The surface covered by the binder is a largely greasy patch on the DUF1499 domain-containing protein from Stenotrophomonas. Loops supply most of it: aromatic and aliphatic side chains lie beside stretches of exposed backbone that can form hydrogen bonds, and two arginines from a helix add positive charge at one edge. The binder is a minibinder of three helices joined by loops. All structures here were generated by a model, and the effects on binding were predicted by scoring those modelled interfaces; nothing was measured, and whether any of these designs binds is unknown.

Target sequence: MTFAFPAYHEVTLPGIKTAEAVEAGMRSAGWSNIHRQGSTISCRVGFNLWSFGETMVITLASDHAVLRSTCILPTQCVDWGKNRRNVQKLLAMLAG

Starting binder sequence: GLKKEIKKLAKKLARLRKKFAKKNGIKDFEGPEDDEALYAQVEADADEVLDQGLSEEQLYMIKYDTIAQIIFIYYLLLINQ

Computed backbone of the complex, before any changes:
Amino acid sequence: MTFAFPAYHEVTLPGIKTAEAVEAGMRSAGWSNIHRQGSTISCRVGFNLWSFGETMVITLASDHAVLRSTCILPTQCVDWGKNRRNVQKLLAMLAG
Amino acid sequence: GLKKEIKKLAKKLARLRKKFAKKNGIKDFEGPEDDEALYAQVEADADEVLDQGLSEEQLYMIKYDTIAQIIFIYYLLLINQ
């Protein structure tokens, strides 16, 4: 287990992803405050059992995407797997 | 033991987060409405983490992280009176 402040989880997906598909995935996941700025799409995952919320940030490049979920509270270093589950949930929405 | 203490703290924190969310009208709270379901979910997810063969030092870091978050949520509840 890695202790980071704040706790986070990040993956890189090969291939081309569109901002529209990412935004639709975020809506399907039920997440709020979906904003696009340039090649970055972000949203808020609400308060939950494991954190005071997380921020999802997806950065689109020409041949890959970087997906990151990060706890909002800077002092939280243990996320109980929540950031990983957030990323996996978005991946599932993108695959469907 | 230490894992049992950590799970007790995690359950307390999860319930406090739910209480804070309800008190403050947070609509997007992710968690069961039923307290027994909440405790079961916390137990299952915590066991997944705690059963990774963590060192005693790692377990203490988890304990103190959880305590720090409990202190923070009590502060938030206090200032929202």

In the starting model, the binder's helix 1 laid Arg17 across the target's Trp50, Ser51 and Phe52, with side-chain hydrogen bonds to the backbone of Leu49 and Trp50. Phe20, Ile26 and Phe29 gathered around the target's Phe47. Helix 2 faced Trp50 and Trp80, with Asp45 paired to the target's Arg85. Helix 3 ran past the target's Phe3, Cys77 and Phe52. This design was the first baseline, and each trial was compared with the best design so far.

Trial 1 combined G31S + A46V, one mutation in a loop and one on helix 2. The pair was predicted to boost binding and became the new baseline. Ser31 settled against the target's Leu49, which Gly31 had only grazed, while Val46 kept Ala46's contact with Trp80. Arg17 also reached Phe47 and Leu49. A likely reason is that valine offers Trp80 more apolar surface than alanine, but the two mutations were not separated.

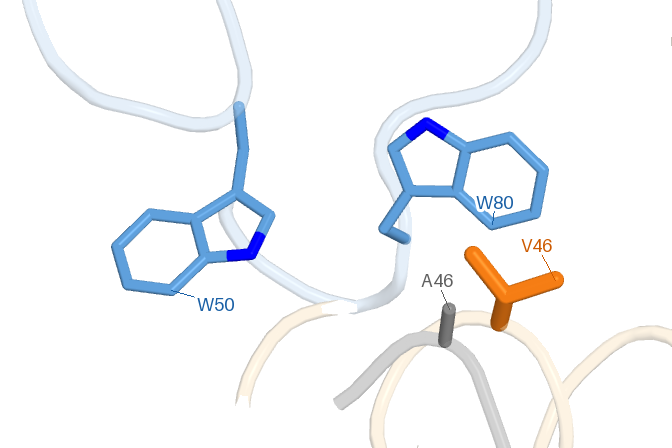
A46V beside the target's Trp50 and Trp80, with the old side chain in gray, the new one in orange and the target's residues in blue. Here and below, any dashes link polar atoms that lie close in one sampled model; the discussion ignores those that don't recur across predictions.

Trial 2 tested R17L + M61I, on helices 1 and 3. It brought a large predicted loss, so the baseline stayed. Arg17 had packed along the target from Phe47 to Phe52 and hydrogen-bonded to the backbone of Leu49 and Trp50. Leu17 kept only the contacts with Phe47, Leu49 and Phe52. Ile61 still met Phe3 but no longer Phe5. Leucine cannot replace arginine's hydrogen bonds, which probably mattered here.

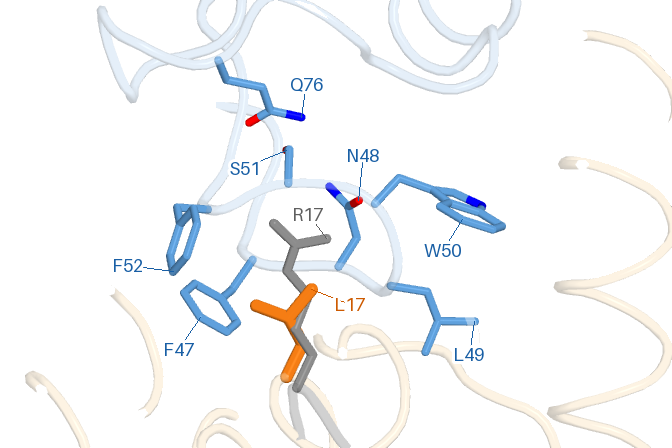
R17L beside the target's Phe47, Asn48, Leu49, Trp50, Ser51, Phe52 and Gln76.

Trial 3 paired D45L on helix 2 with Q69Y on helix 3. It was predicted to diminish binding strongly and was not kept. Leu45 still touched the target's Trp50 but lost Asp45's hydrogen bond to it. Tyr69 actually gained contacts, reaching Leu73 and hydrogen-bonding to Thr75 and the backbone of Gln76. The loss of a polar, charged group at position 45 may have outweighed those gains, though the pair leaves this open.

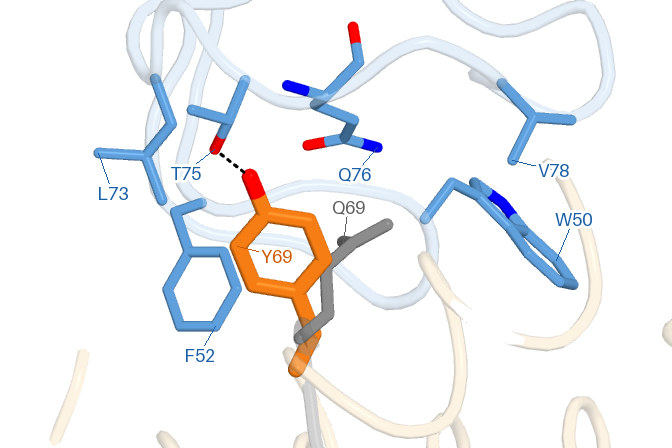
Q69Y beside the target's Trp50, Phe52, Leu73, Thr75, Gln76 and Val78.

Trial 4 joined F20Q on helix 1 to Q69K on helix 3. Again the predicted loss was large, and the baseline stood. Phe20 had rested on the target's Phe47, and Gln69 on Phe52 and Gln76. Neither replacement could be placed reliably in the model, so its contacts cannot be read. Glutamine lacks the aromatic ring that suited Phe47, which is one plausible cause.

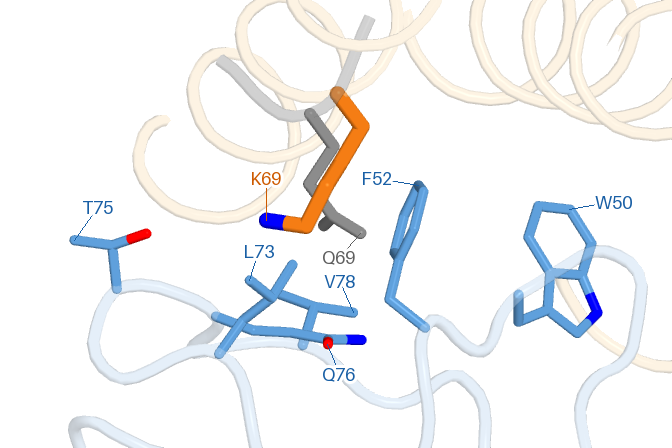
Q69K beside the target's Trp50, Phe52, Leu73, Thr75, Gln76 and Val78.

Trial 5 made two loop mutations, I26W + L54M. Together they were predicted to diminish binding, and neither was carried forward. Trp26 still lay against the target's Phe47, as Ile26 had, and Met54 still met Met1, as Leu54 had. The contacts do not explain the loss.

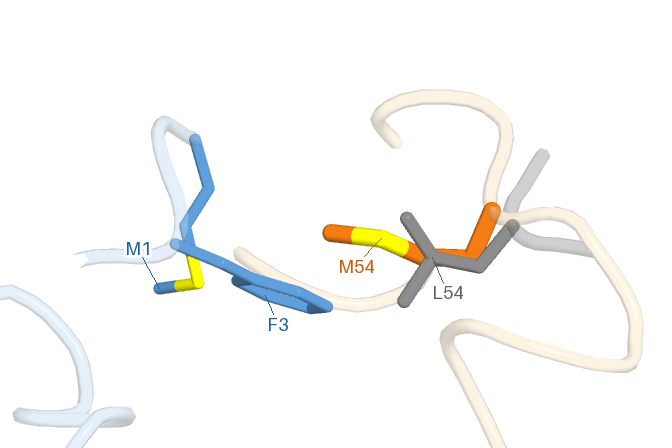
L54M beside the target's Met1 and Phe3.

Trial 6 changed the loop residue Glu30 and the helix 2 residue Gln41: E30R + Q41E. A predicted loss followed, and the baseline was retained. Arg30 came up against the target's Arg85, placing like charges together, while Glu41 gave up Gln41's packing on Trp50 and only skimmed Arg85. The binder also shifted, and Arg17 lost contact with Phe47, Leu49 and Ser51. Repulsion between the arginines may have contributed.

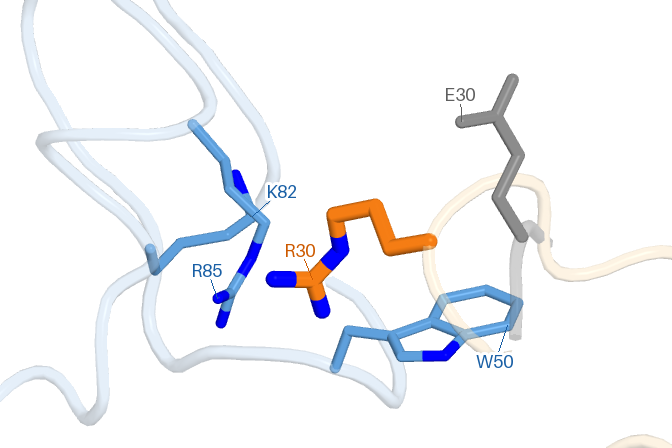
E30R beside the target's Trp50, Lys82 and Arg85, with the old binder laid onto the new pose.

Trial 7 tried P32I in a loop with D65W on helix 3. It was predicted to weaken binding greatly, and the baseline did not change. Ile32 packed more fully on the target's Leu49 than Pro32 had. Asp65, however, had hydrogen-bonded to the backbone of Cys77 and Val78; Trp65 gave up both bonds for one to the backbone of Thr75. Bulky tryptophan was probably a poor substitute for a small acid here.

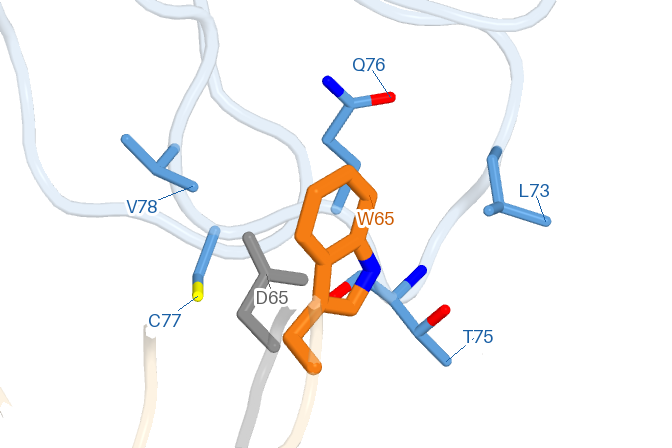
D65W beside the target's Leu73, Thr75, Gln76, Cys77 and Val78.

Trial 8 made two loop mutations, F29S + L54I. The outcome was a predicted loss, and both were dropped. Phe29 had packed on the target's Phe47, Asn48 and Leu49, whereas Ser29 held no steady contact. Ile54 likewise lost Leu54's hold on Met1. Nearby, Asp28 gained a hydrogen bond to the backbone of Leu49, evidently without full compensation. Serine is too small and polar to replace a phenylalanine in a greasy contact, a likely part of the cost.

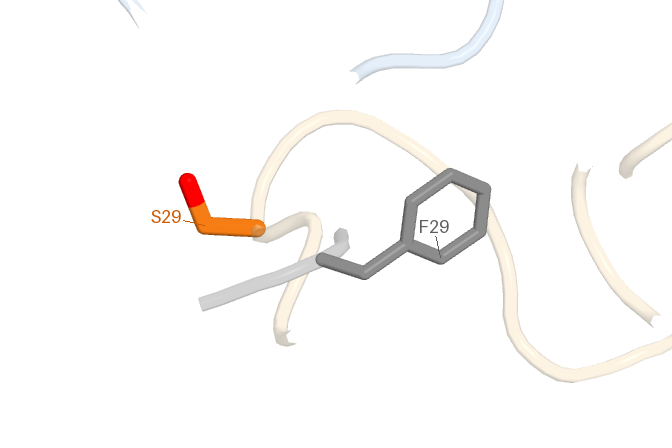
F29S, with the old binder laid onto the new pose and no target residue close enough to be drawn.

Trial 9 enlarged two side chains, A21I on helix 1 and L76F on helix 3. It produced a large predicted loss and left the baseline in place. Ile21 kept Ala21's contact with the target's Phe47 and added Asn48; Phe76 stayed on Phe52, as Leu76 had. The one contact lost was Phe29's with Leu49. That seems too little to account for so large an effect.

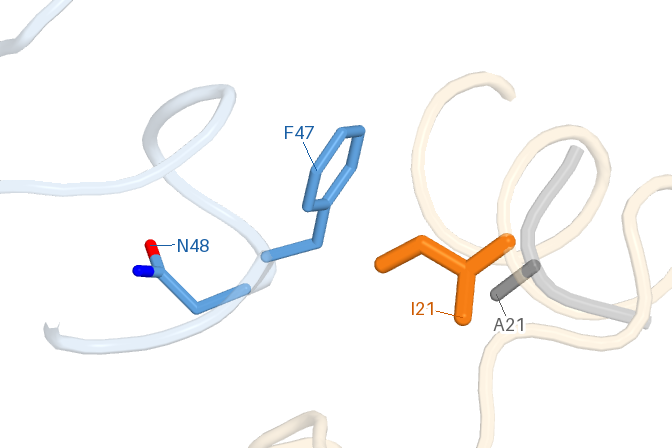
A21I beside the target's Phe47 and Asn48.

Trial 10 combined F20Y on helix 1 with T66V on helix 3. The pair was predicted to boost binding, and both mutations entered the baseline. Tyr20 packed on the target's Phe47 just as Phe20 had, and Val66, like Thr66, only brushed Trp80. Arg17 exchanged its hydrogen bond to the backbone of Trp50 for one to that of Ser51. Tyrosine preserves the aromatic ring facing Phe47, which may be why the change was accommodated; the source of the gain is unclear.

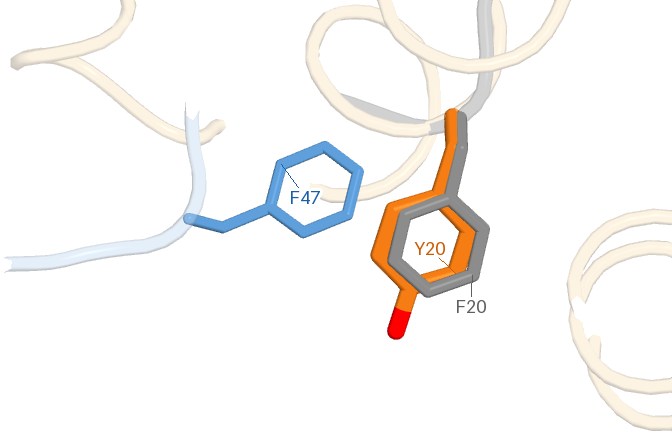
F20Y beside the target's Phe47.

Trial 11 introduced A14N on helix 1 and Q58K on helix 3. Binding was predicted to fall sharply, so the baseline was kept. Asn14 lost Ala14's light touch on the target's Leu49. Lys58 still packed on Phe3 but lost Gln58's hydrogen bond to the backbone of Met1. The binder shifted, and Arg17 came away from Phe47 and Ser51. That disturbance of Arg17 is a plausible cause, but neither mutation can be singled out.

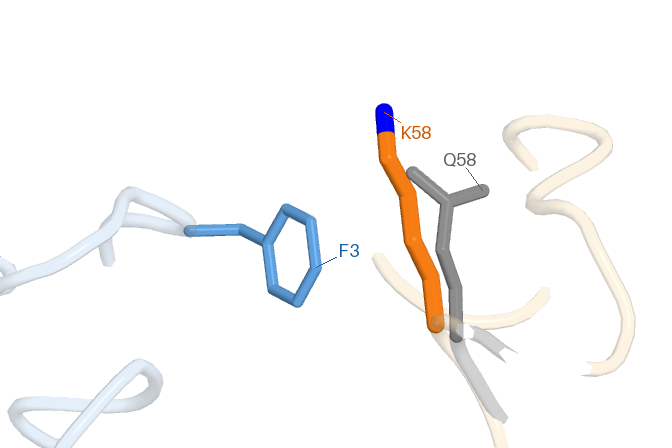
Q58K beside the target's Phe3, with the old binder laid onto the new pose.

Trial 12 tested V49A on helix 2 with L54Q in the following loop. The pair was predicted to diminish binding and was set aside. Val49 had touched the target's Met1, Val78 and Trp80; Ala49 reached only Trp80. Gln54 merely skimmed Met1, where Leu54 had packed. Less apolar surface around Met1 is the likeliest explanation.

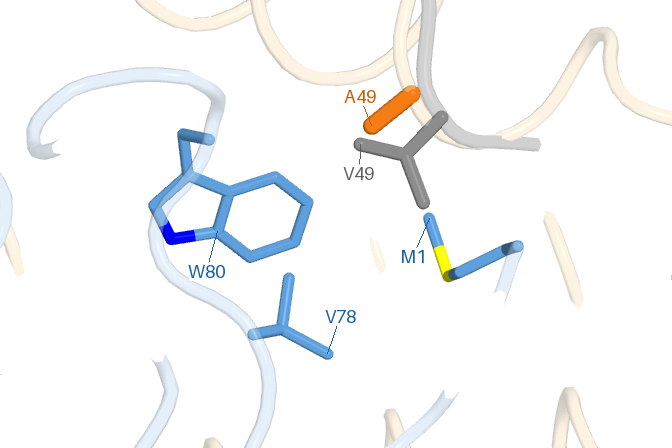
V49A beside the target's Met1, Val78 and Trp80.

Trial 13 put V46L on helix 2 together with F72Y on helix 3. It gave a large predicted loss, and the baseline held. Leu46 still packed on the target's Trp80, as Val46 had. Tyr72 stayed on Phe52 but traded Phe72's contact with Leu73 for one with Phe47. These modest changes do not explain the size of the drop.

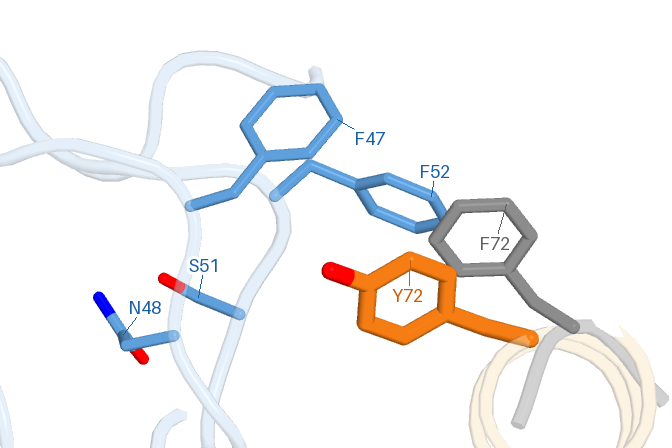
F72Y beside the target's Phe47, Asn48, Ser51 and Phe52, with the old binder laid onto the new pose.

Trial 14 coupled A14L on helix 1 to D65E on helix 3. Another large predicted loss resulted, and neither mutation was retained. Leu14 packed on the target's Leu49, which Ala14 had scarcely met. Glu65 still lay against Gln76 and Cys77 but lost both of Asp65's hydrogen bonds to the backbone of Cys77 and Val78. Glutamate has the same charge but is longer, so side-chain length may be critical at this position.

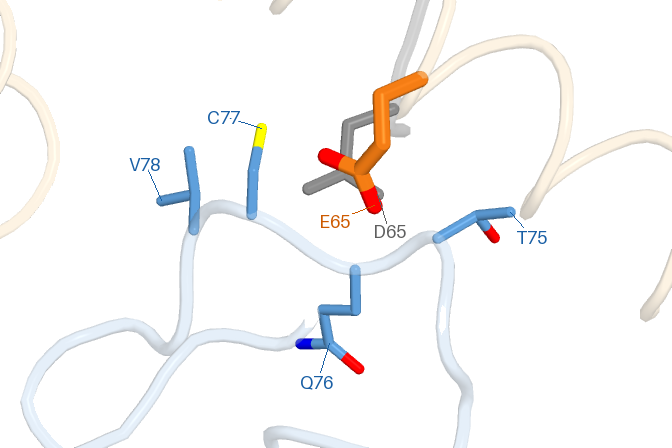
D65E beside the target's Thr75, Gln76, Cys77 and Val78.

Trial 15 changed two helix 3 residues, Q58T + D65N. Predicted binding was essentially unchanged, so the baseline remained. Thr58 kept Gln58's packing on the target's Phe3 but not its hydrogen bond to the backbone of Met1. Asn65 preserved Asp65's hydrogen bonds to the backbone of Cys77 and Val78 and added one to that of Thr75. Asparagine is nearly the same size as aspartate, which probably helped it fit.

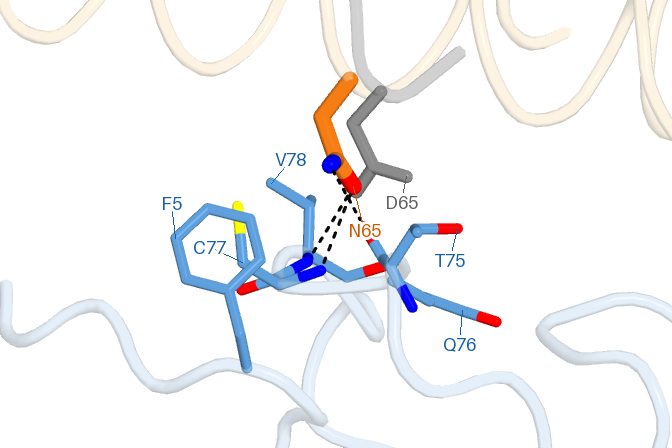
D65N beside the target's Phe5, Thr75, Gln76, Cys77 and Val78.

Trial 16 paired V49G on helix 2 with V66T on helix 3. It was predicted to diminish binding greatly, and the baseline was unaltered. Gly49 barely reached the target's Met1 and Trp80 and lost Val78, all three of which Val49 had covered. Thr66 lost Val66's faint contact with Trp80. Removing the side chain at position 49 probably left a gap, though V66T may have added to the loss.

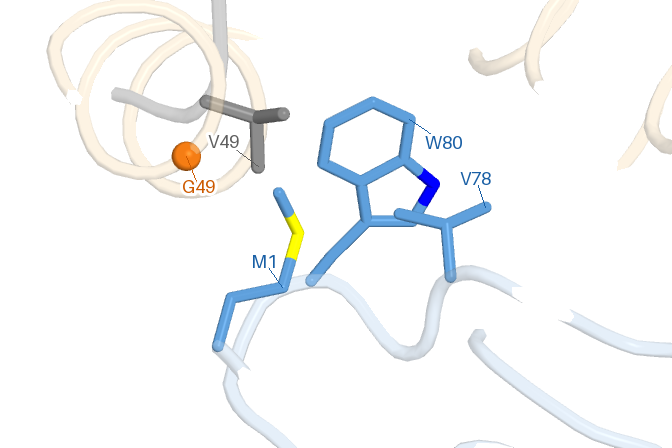
V49G beside the target's Met1, Val78 and Trp80.

Trial 17 placed M61I + F72Y on helix 3. No meaningful change in binding was predicted, and the baseline was kept. Ile61 retained Met61's contact with the target's Phe3 but not Phe5, while Tyr72 stayed on Phe52 and Leu73, like Phe72. Both replacements remain largely apolar, which may explain the tolerance. The result also makes M61I a less likely culprit in trial 2, and F72Y in trial 13.

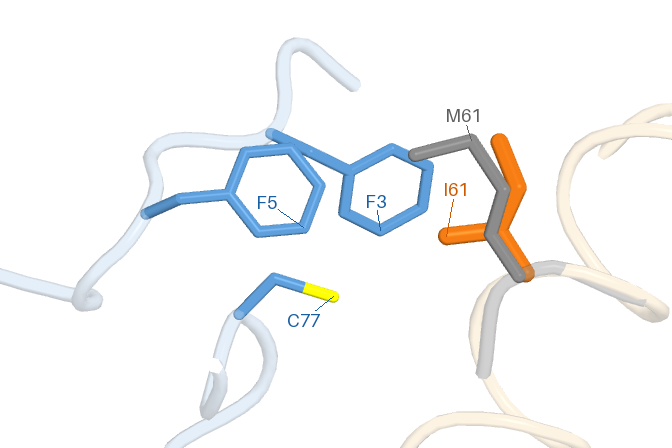
M61I beside the target's Phe3, Phe5 and Cys77.

Trial 18 combined R17L on helix 1 with V49H on helix 2. The predicted loss was large, and the baseline survived. His49 touched the target's Met1, Val78 and Trp80, exactly as Val49 had. Leu17 lost Arg17's contact with Ser51 and its hydrogen bonds to the backbone of Leu49 and Ser51. As in trial 2, those missing bonds are the likelier cause, although a cost from histidine cannot be excluded.

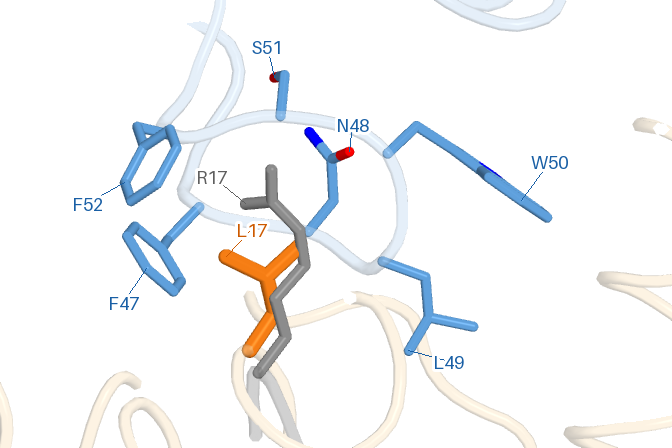
R17L beside the target's Phe47, Asn48, Leu49, Trp50, Ser51 and Phe52.

Trial 19 altered two helix 2 residues, Q41L + D45E. It delivered a predicted gain, and both mutations were carried forward. Leu41 packed on the target's Trp50, which Gln41 had only grazed. Glu45 gave up Asp45's hydrogen bond to Trp50 but packed on that ring and formed a salt bridge with Arg85. Added apolar contact and paired opposite charges both suit this site; their separate shares are unknown.

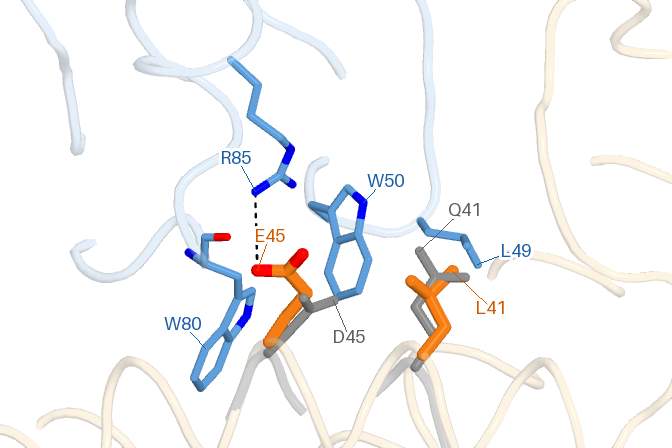
D45E and Q41L beside the target's Leu49, Trp50, Trp80 and Arg85.

The design from trial 19 was the overall best, with a large predicted gain over the starting design. It carries F20Y, G31S, Q41L, D45E, A46V and T66V.

Final binder sequence: GLKKEIKKLAKKLARLRKKYAKKNGIKDFESPEDDEALYALVEAEVDEVLDQGLSEEQLYMIKYDVIAQIIFIYYLLLINQ

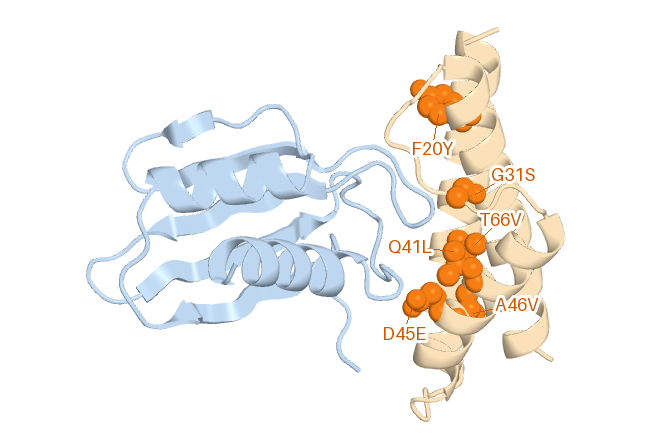
The whole final complex, with the target in pale blue, the binder in pale orange and the side chains that differ from the start as orange spheres.

What this target wants, as far as the predictions go, is a greasy surface with a few well-placed polar groups. They most clearly favor arginine at binder position 17, where it spans the target's Phe47 to Phe52 and hydrogen-bonds to the backbone; both trials with leucine there lost heavily. At position 65 they favor a short side chain that can hydrogen-bond to the backbone of Cys77 and Val78. Aspartate did this and asparagine seemed tolerated, while glutamate and tryptophan each appeared in a large loss.

Around the target's Phe47, the predictions favor an aromatic residue at position 20 and phenylalanine at 29. Against Met1 and Trp80, they favor valine at 46 and 49, and leucine at 54. Shrinking residue 49 accompanied losses, and so did enlarging residue 46, but each change had a partner. Near Trp50 and Arg85, leucine at 41 with glutamate at 45 did best as a pair. Positions 61 and 72 look more forgiving, accepting isoleucine and tyrosine together.

The predictions advise against positive charge facing Arg85, and against swapping Gln69 for lysine or tyrosine, though those trials also carried other mutations. They also caution against judging by contact alone: larger side chains at positions 14, 21 and 69 gained contacts in trials that still lost heavily. Testing these mutations singly would show which of them matter.